Client: The target is an exosome protein from the TACK group, with this sequence: MIGKIFPVSVKIAVHVHATEDEKKVLQAIKNVLPREMSIKFSRFVYSGYYGNPIIRFEGTVNKAAHAKKIFEHIMKHIGGITYPGWIVERFDSKQNSLYVRLDKQAAYLGEIKLGWGDDIIHLIFKFPGYLKLDGEMLEKFIKEMKKKSEEL

The starting minibinder is: MKKLIQRRELLDKDNKVVLTIDAYLENGKISYYAKIKKGNKVSYIQVSKEKAIELMKKADELLLQ

Here is the predicted structure of the unmutated complex.
């Protein structure tokens, strides 16, 4: 089945560490998005345990066409350390969501790479509830989508 | 004495602040403040919980993209 397994929304979130330049963090997010796509964010400030501020940017894309473009862009360009099953590991069938964590420093340099730890850009792709989707189905679709992007 | 629990700033596409909603802990209760630009005038005022919820919903609606 050439199923169209595209998300209907994506939440983008990033923590700003105390030593980071917020403008550079916003640029890192922009660098992992399609070039002409501009997304509005909320900037959250929380008081930390010792009164130090904790800063977080959050944006949600609820238009399916925009979520699809972001998903396609990221999956076609994601490189670095990818391995068989990485999509399956990050798909939550209860939430019908794919949790992608991108290396924030690589993103600032214009690269889309999986990241680990706390220095990451979070993307949560939500898929339609009527799809009885599992991680293996999604992985297969993403591989086929990447193959098509590499062809004439 | 009040302690900031959360500040939410809505940013436009140029990363300029267009809406601020603050929640403070004051004397065991949560108080809400909003910073709203009307024309050239910027006001930072205490608002009701109901108004703060309305403004948070407005921020969510403006982020529909």
């Amino acid at each position: 089945m050439i199923g169209k397994i595209f998300p209907v929304s994506v939440k983008i979130a990033v923590h700003v560490h105390a030593t980071e330049d917020e403008k550079k963090v916003l640029q890192a997010i922009k660098n992992v998005l399609p070039r002409e796509m501009s997304i509005k964010f909320s900037r959250f400030v929380y008081s930390g345990y010792y009164g130090n501020p904790i800063i977080r940017f959050e944006g949600t894309v609820n238009k399916a066409a925009h979520a699809k473009k972001i998903f396609e862009h990221i999956m076609k360009h994601i490189g670095g350390i990818t391995y068989p099953g990485w999509i399956v590991e990050r798909f939550d069938s209860k939430q019908n969501s794919l949790y992608v964590r991108l290396d924030k420093q690589a993103a600032y340099l214009g690269e889309i790479k999986l990241g680990w730890g706390d220095d990451i850009i979070h993307l949560i792709f939500k898929f339609p509830g009527y799809l009885k989707l599992d991680g293996e189905m999604l992985e297969k679709f993403i591989k086929e989508m990447k193959k098509k992007s590499e062809e004439l | 004495m009040k302690k900031l629990i959360q500040r939410r700033e809505l940013l436009d596409k140029d990363n300029k602040v267009v809406l601020t909603i603050d929640a403070y802990l004051e004397n065991g209760k949560i108080s809400y403040y909003a910073k709203i630009k009307k024309g050239n005038k910027v006001s930072y005022i205490q608002v009701s919980k109901e108004k703060a919820i309305e403004l948070m919903k407005k921020a969510d609606e403006l982020l529909l993209q």

Consultant: All structures and binding outcomes here are in silico predictions from a model, not measurements.

Client: The first step is R8Q, on the binder's first strand. What happens?

Consultant: The predicted effect is negative. Like Arg8, the glutamine hydrogen-bonds to the target's Ser42 and lies against Ser42 and Phe44. The differences appear elsewhere: binder Asp60 gains a salt bridge with target Lys40, but the binder's last three residues lose contacts with target Phe41, Asn62 and Ile39. That loosening may account for the result. Arg8 stays.

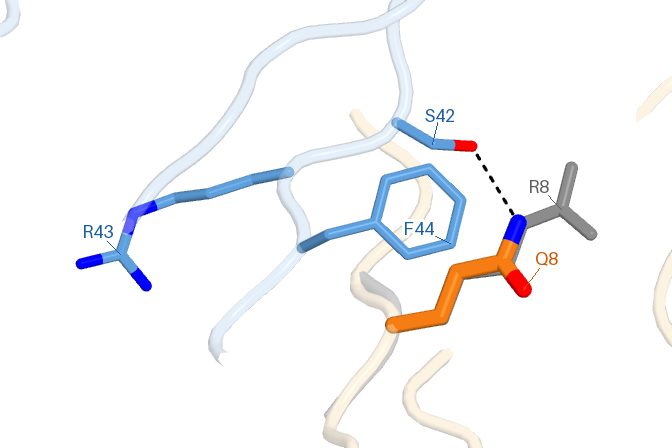
R8Q beside target Ser42, Arg43 and Phe44, with the old side chain in gray, the new one in orange and target residues in blue. Dashes in these pictures mark polar contacts in a single prediction; some don't hold up in repeat predictions, and the text doesn't count them.

Client: What about D12A, in the loop after that strand?

Consultant: It ranks lower. Asp12 only grazes the target's Lys40, yet with alanine the binder has no reliable placement. The aspartate may help shape the loop, but its slight contact does not explain the loss.

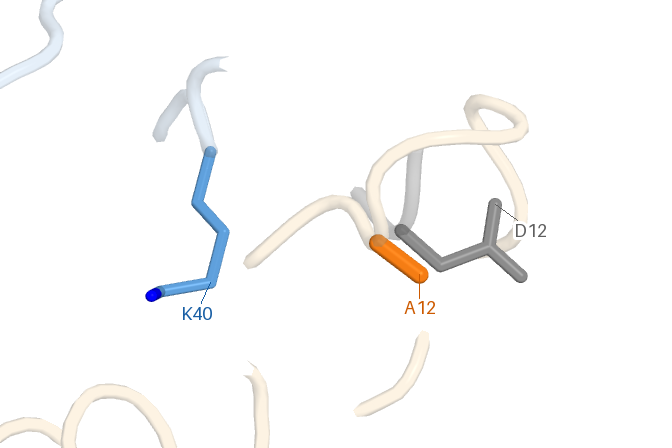
The binder's D12A change, shown with target Lys40.

Client: And D12E at the same position?

Consultant: This is predicted to bind worse too. The longer glutamate keeps the negative charge and forms a salt bridge with target Lys40, which aspartate hardly reaches. The contacts therefore leave the drop unexplained, and they show that a new salt bridge need not improve a design. Asp12 is retained.

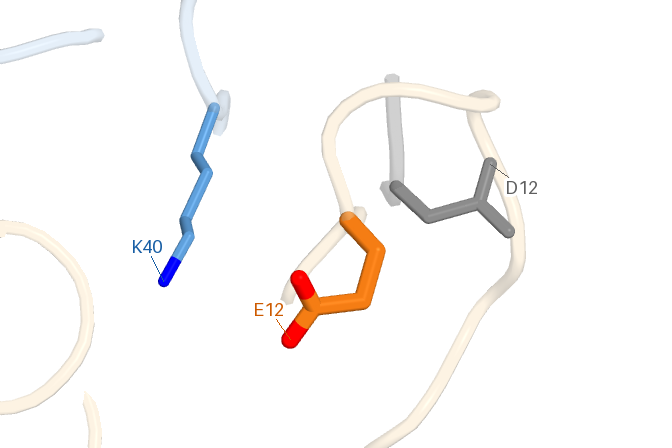
The binder's D12E change, shown with target Lys40.

Client: Back on the first strand, how does E9Y fare?

Consultant: The modelled interface deteriorates sharply. Glu9 holds the target's Arg43 in two ways, through a hydrogen bond between their backbones and a salt bridge between their side chains. Tyrosine has no negative charge to offer the arginine, and the variant finds no convincing position on the target.

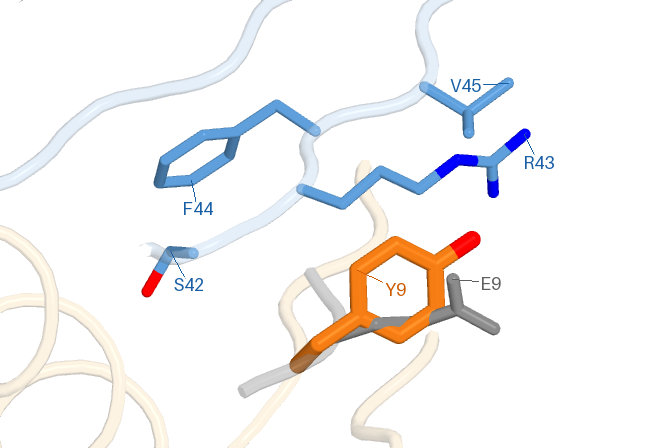
E9Y laid onto the parent's pose, with target Ser42, Arg43, Phe44 and Val45.

Client: What does E9L do?

Consultant: It ranks far lower. Leucine is smaller than tyrosine and generally comfortable in a strand, but it cannot replace the salt bridge to target Arg43, and the binding mode becomes uncertain. This suggests that the trouble goes beyond aromatic bulk.

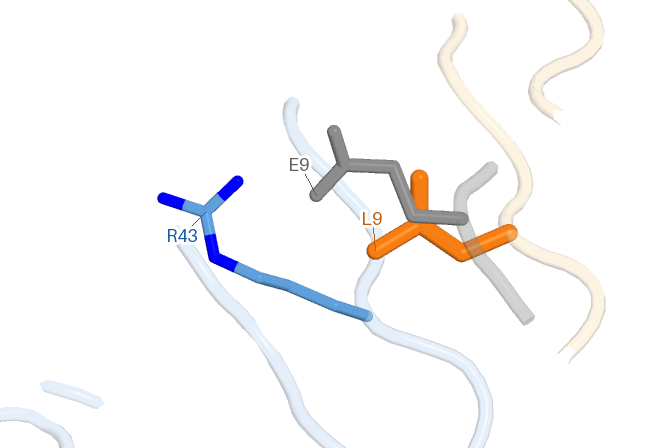
E9L overlaid on the parent's pose, next to target Arg43.

Client: How about L64F, in the binder's C-terminal tail?

Consultant: That change is predicted to be harmful. Leu64 rests against the target's Asn62, whereas the phenylalanine variant yields no trustworthy arrangement. A larger, rigid ring may fit this polar spot less easily, though that is only an inference. Leu64 remains.

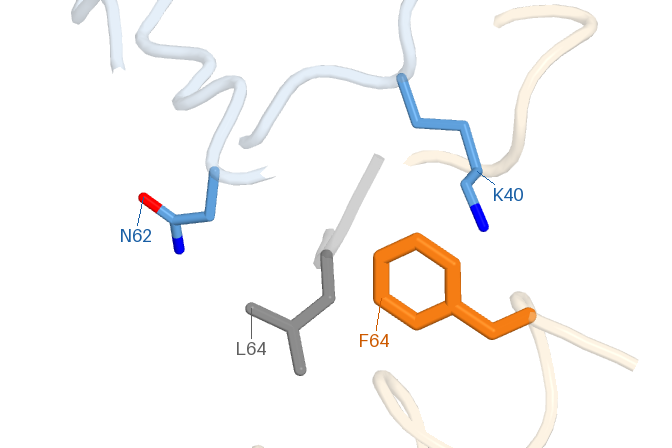
L64F superimposed on the parent's pose, with target Lys40 and Asn62.

Client: What comes of E9K, on the first strand?

Consultant: It is predicted to bind far worse. Lysine puts a positive charge where glutamate pairs with target Arg43, plausibly turning attraction into repulsion. The binder can no longer be placed with confidence.

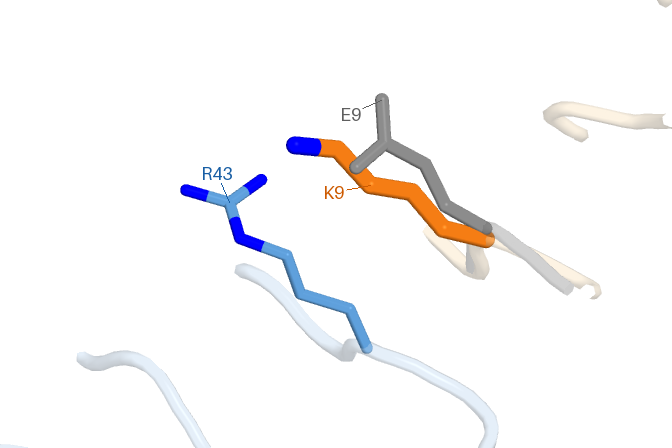
E9K laid onto the parent's pose, beside target Arg43.

Client: And if the change is E9N?

Consultant: The predicted effect is strongly negative, again with no dependable bound structure. Asparagine is polar and can form hydrogen bonds, but it is neutral and shorter than glutamate. Polarity alone seems a poor substitute for the salt bridge with target Arg43, so the parent sequence is still the starting one.

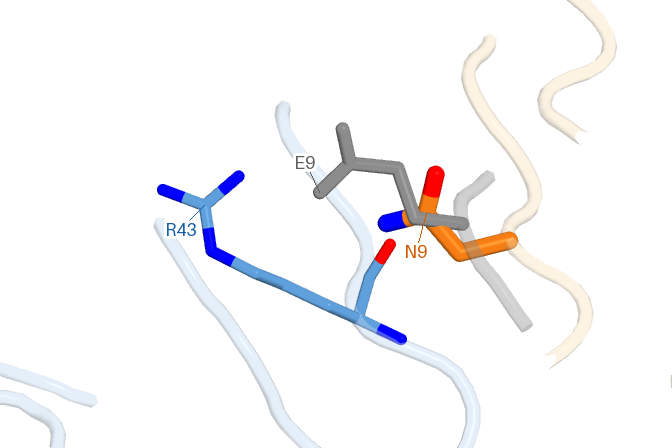
E9N overlaid on the parent's pose, beside target Arg43.

Client: The next step is L63Q, at the end of the binder's helix. How does it compare?

Consultant: The modelled interface improves greatly, and this becomes the parent sequence. Leu63 simply leans on the target's Lys40 and Phe41. Glutamine preserves that packing while adding hydrogen bonds to target Ser42 and to the backbone of target Lys40 and Glu58. Its amide can both donate and accept hydrogen bonds, so it probably satisfies polar groups that leucine can only cover.

Elsewhere, binder Leu4 gains contact with target Val45, and binder Leu64 with target Thr60. The binder's Leu11 and Gln65 lose touch with target Arg43 and Ile39, respectively.

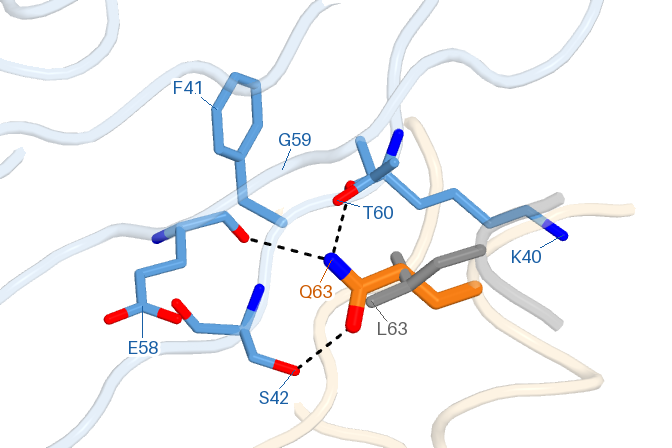
L63Q among target Lys40, Phe41, Ser42, Glu58, Gly59 and Thr60.

Client: With Gln63 in place, what does Q6K do on the first strand?

Consultant: It is predicted to bind better, so Lys6 joins Gln63 in the parent sequence. Both glutamine and lysine lie against the target's Phe44 and Tyr46. Lysine's long hydrocarbon stretch and positive tip can suit aromatic rings, which may help here. Next door, binder Ile5 gains a backbone hydrogen bond with target Ser47, while binder Leu4 loses its contact with target Val45. The benefit could thus come partly from better pairing of the two strands.

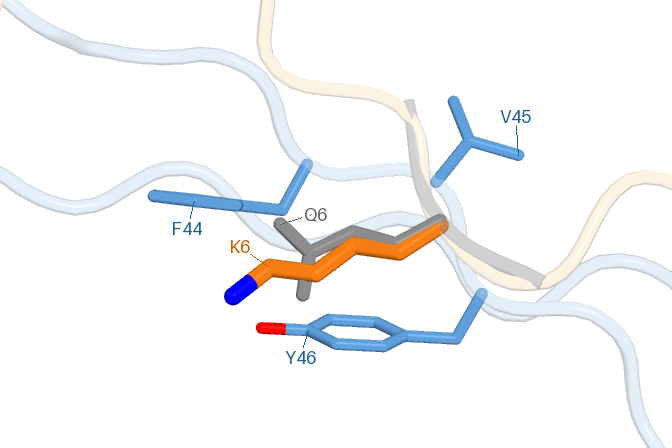
Q6K alongside target Phe44, Val45 and Tyr46.

Client: How does E9F do in this parent sequence?

Consultant: It ranks much lower, and no clear binding mode emerges. An aromatic ring can stack against arginine in principle, but there is no sign here that phenylalanine makes up for Glu9's lost charge pairing with target Arg43.

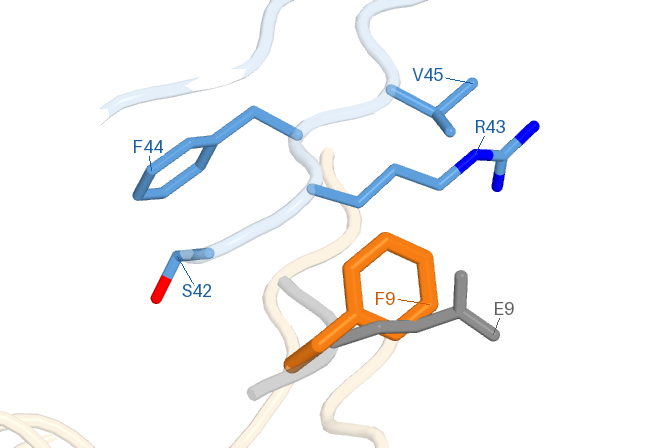
E9F superimposed on the parent's pose, with target Ser42, Arg43, Phe44 and Val45.

Client: One residue along the strand, what about L10I?

Consultant: The modelled interface deteriorates markedly. Either side chain only brushes the target's Phe41 and Ser42, so the local contacts do not explain it. Farther away, binder Gln63 loses its packing against target Lys40 and Phe41, and binder Leu64 leaves target Thr60. Binder Gln65 does gain contact with target Ile39 and a backbone hydrogen bond with target Lys63. Isoleucine branches closer to the backbone and may shift how the helix end sits against the strand. Leu10 is kept.

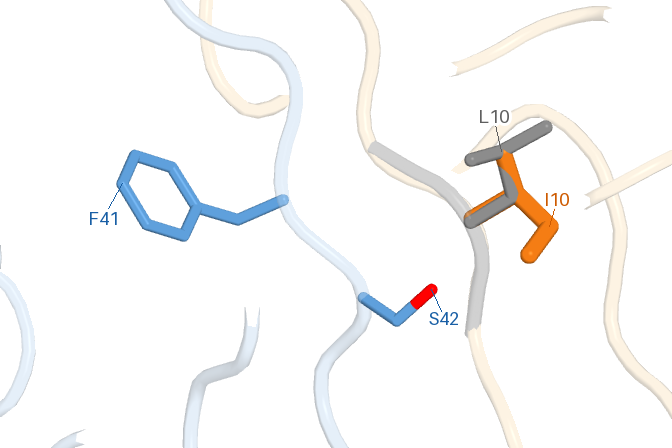
L10I near target Phe41 and Ser42.

Client: What is the result of I5V, earlier in that strand?

Consultant: It is predicted to be harmless, ranking about level with the parent sequence. Valine makes the same backbone hydrogen bond with target Ser47 as isoleucine. Both residues favor strands, and that bond presumably has no need of the extra carbon. With nothing gained, Ile5 stays.

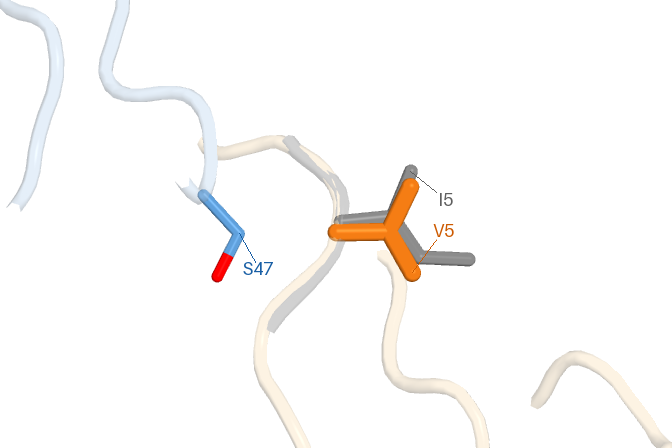
I5V next to target Ser47.

Client: And R7Q, in the middle of the strand?

Consultant: The variant is predicted to bind worse. Glutamine keeps both the backbone hydrogen bond and the packing that Arg7 has with target Val45. Arginine's length or charge may matter, but the contacts offer no explanation. The change is dropped.

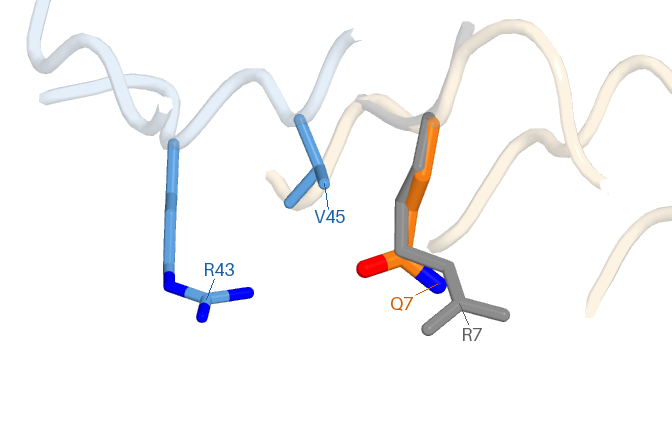
R7Q with target Arg43 and Val45.

Client: Near the binder's N-terminus, how does K3V fare?

Consultant: Its predicted effect is negative. Lys3 scarcely meets the target's Ser47, while valine settles against target Gly48. That new contact does not account for a decline; perhaps a charged residue suits this peripheral position better than a hydrophobic one. Lys3 remains.

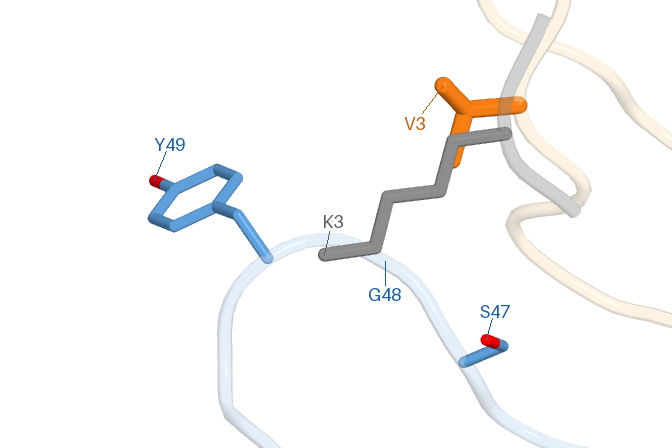
K3V near target Ser47, Gly48 and Tyr49.

Client: What does E9K do now that the parent sequence carries Lys6 and Gln63?

Consultant: It is again predicted to be very harmful, leaving the binder without a credible placement. The gains at those two positions apparently cannot offset reversing the charge that faces target Arg43.

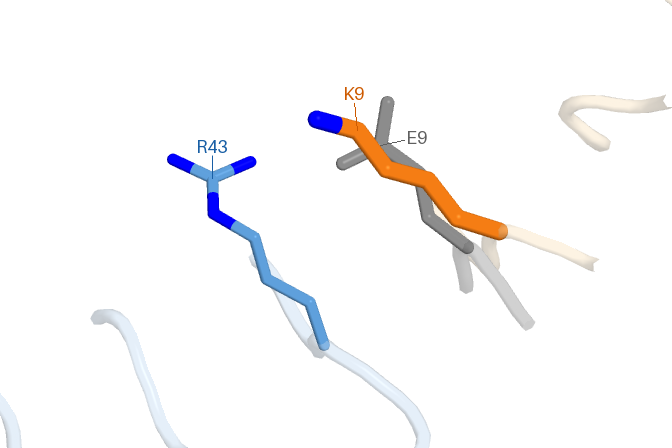
E9K laid onto the updated parent's pose, beside target Arg43.

Client: And E9Y in that same background?

Consultant: It ranks far lower, as it does in the starting design. Tyrosine cannot make the salt bridge to target Arg43, and the bound arrangement is unresolved. Aromatic, aliphatic, neutral polar and positive replacements all fare badly, so the missing negative charge is the simplest shared explanation. Glu9 stays.

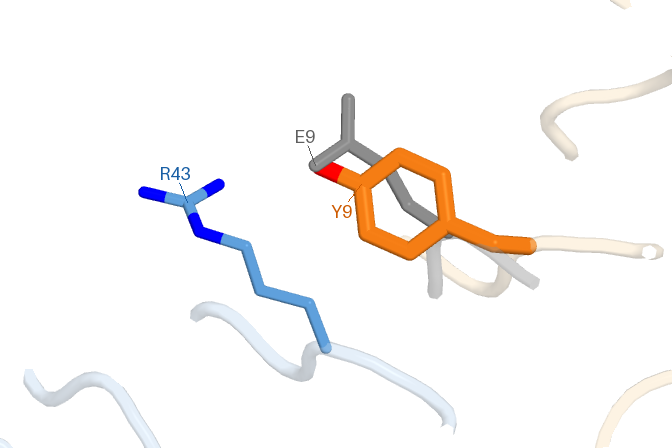
E9Y overlaid on the updated parent's pose, beside target Arg43.

Client: What happens with R8Y, just before it on the strand?

Consultant: This one is predicted to bind much worse. Arg8 hydrogen-bonds to target Ser42 and stretches over Ser42 and Phe44, whereas the tyrosine variant has no well-defined position. Since glutamine also ranks lower despite keeping those contacts, arginine's reach or positive charge may be what counts. Arg8 is retained.

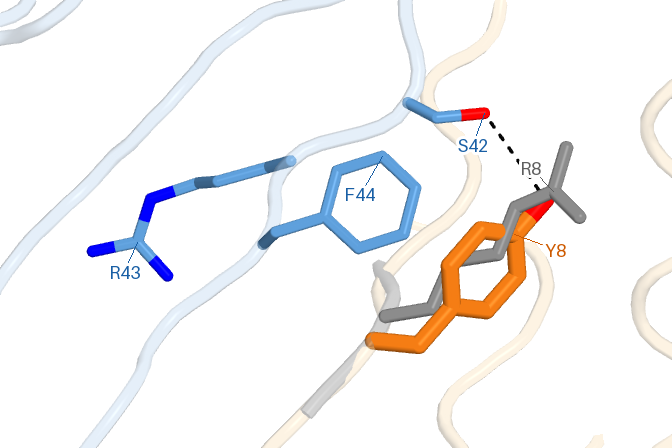
R8Y beside target Ser42, Arg43 and Phe44.

Client: How about L11K, where the first strand meets the loop?

Consultant: The modelled interface deteriorates severely. Leu11 pairs its backbone with the target's Phe41 and nestles against Phe41 and Phe57. With lysine, the binder cannot be reliably positioned, probably because a charged group is costly to bury against that hydrophobic patch. Leu11 stays.

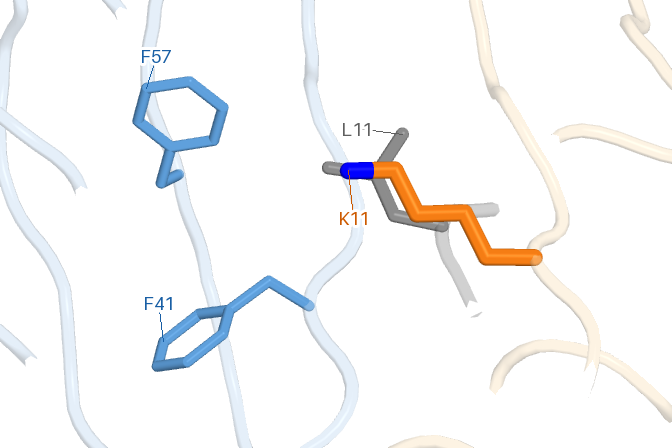
L11K superimposed on the parent's pose, with target Phe41 and Phe57.

Client: Which design comes out best overall?

Consultant: The one carrying L63Q and Q6K, which is predicted to bind far better than the start and has a confidently modelled interface. Its sequence is: MKKLIKRRELLDKDNKVVLTIDAYLENGKISYYAKIKKGNKVSYIQVSKEKAIELMKKADELQLQ

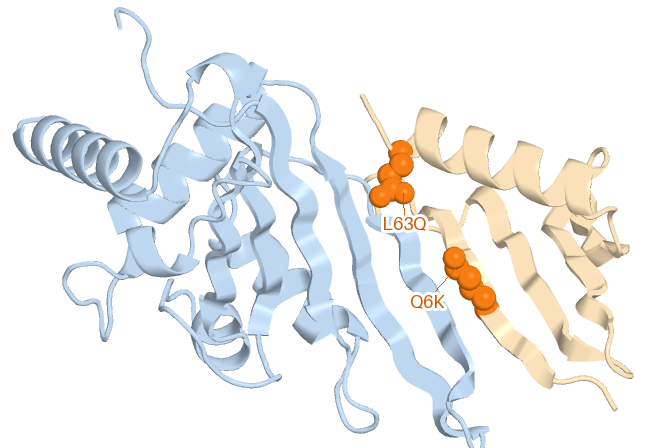
The whole final complex, with the target in pale blue, the binder in pale orange and the changed side chains, Lys6 and Gln63, as orange spheres.

Client: So what does this target want from a binder?

Consultant: The predictions favor a strand that pairs with the target's own, with backbone hydrogen bonds from binder positions 5, 7, 9 and 11 to target Ser47, Val45, Arg43 and Phe41, respectively. Along it, they favor a negatively charged glutamate at 9 for target Arg43 and a hydrophobic leucine at 11 for target Phe41 and Phe57. Long, positive side chains do best in between positions 5 and 9: Lys6 against target Phe44 and Tyr46, Arg7 against target Val45, and Arg8 against target Ser42 and Phe44. Position 5 accepts isoleucine or valine. At the helix end, they favor glutamine at 63, which combines packing with hydrogen bonds to target Ser42 and the backbone of target Lys40 and Glu58.

The predictions argue most strongly against replacing the binder's Glu9, or placing lysine at 11, tyrosine at 8 or isoleucine at 10. They also prefer its Lys3, Asp12 and Leu64 to the alternatives tried. Avoid assuming that a residue is free to change because it hardly contacts the target, or that an added contact will improve predicted binding.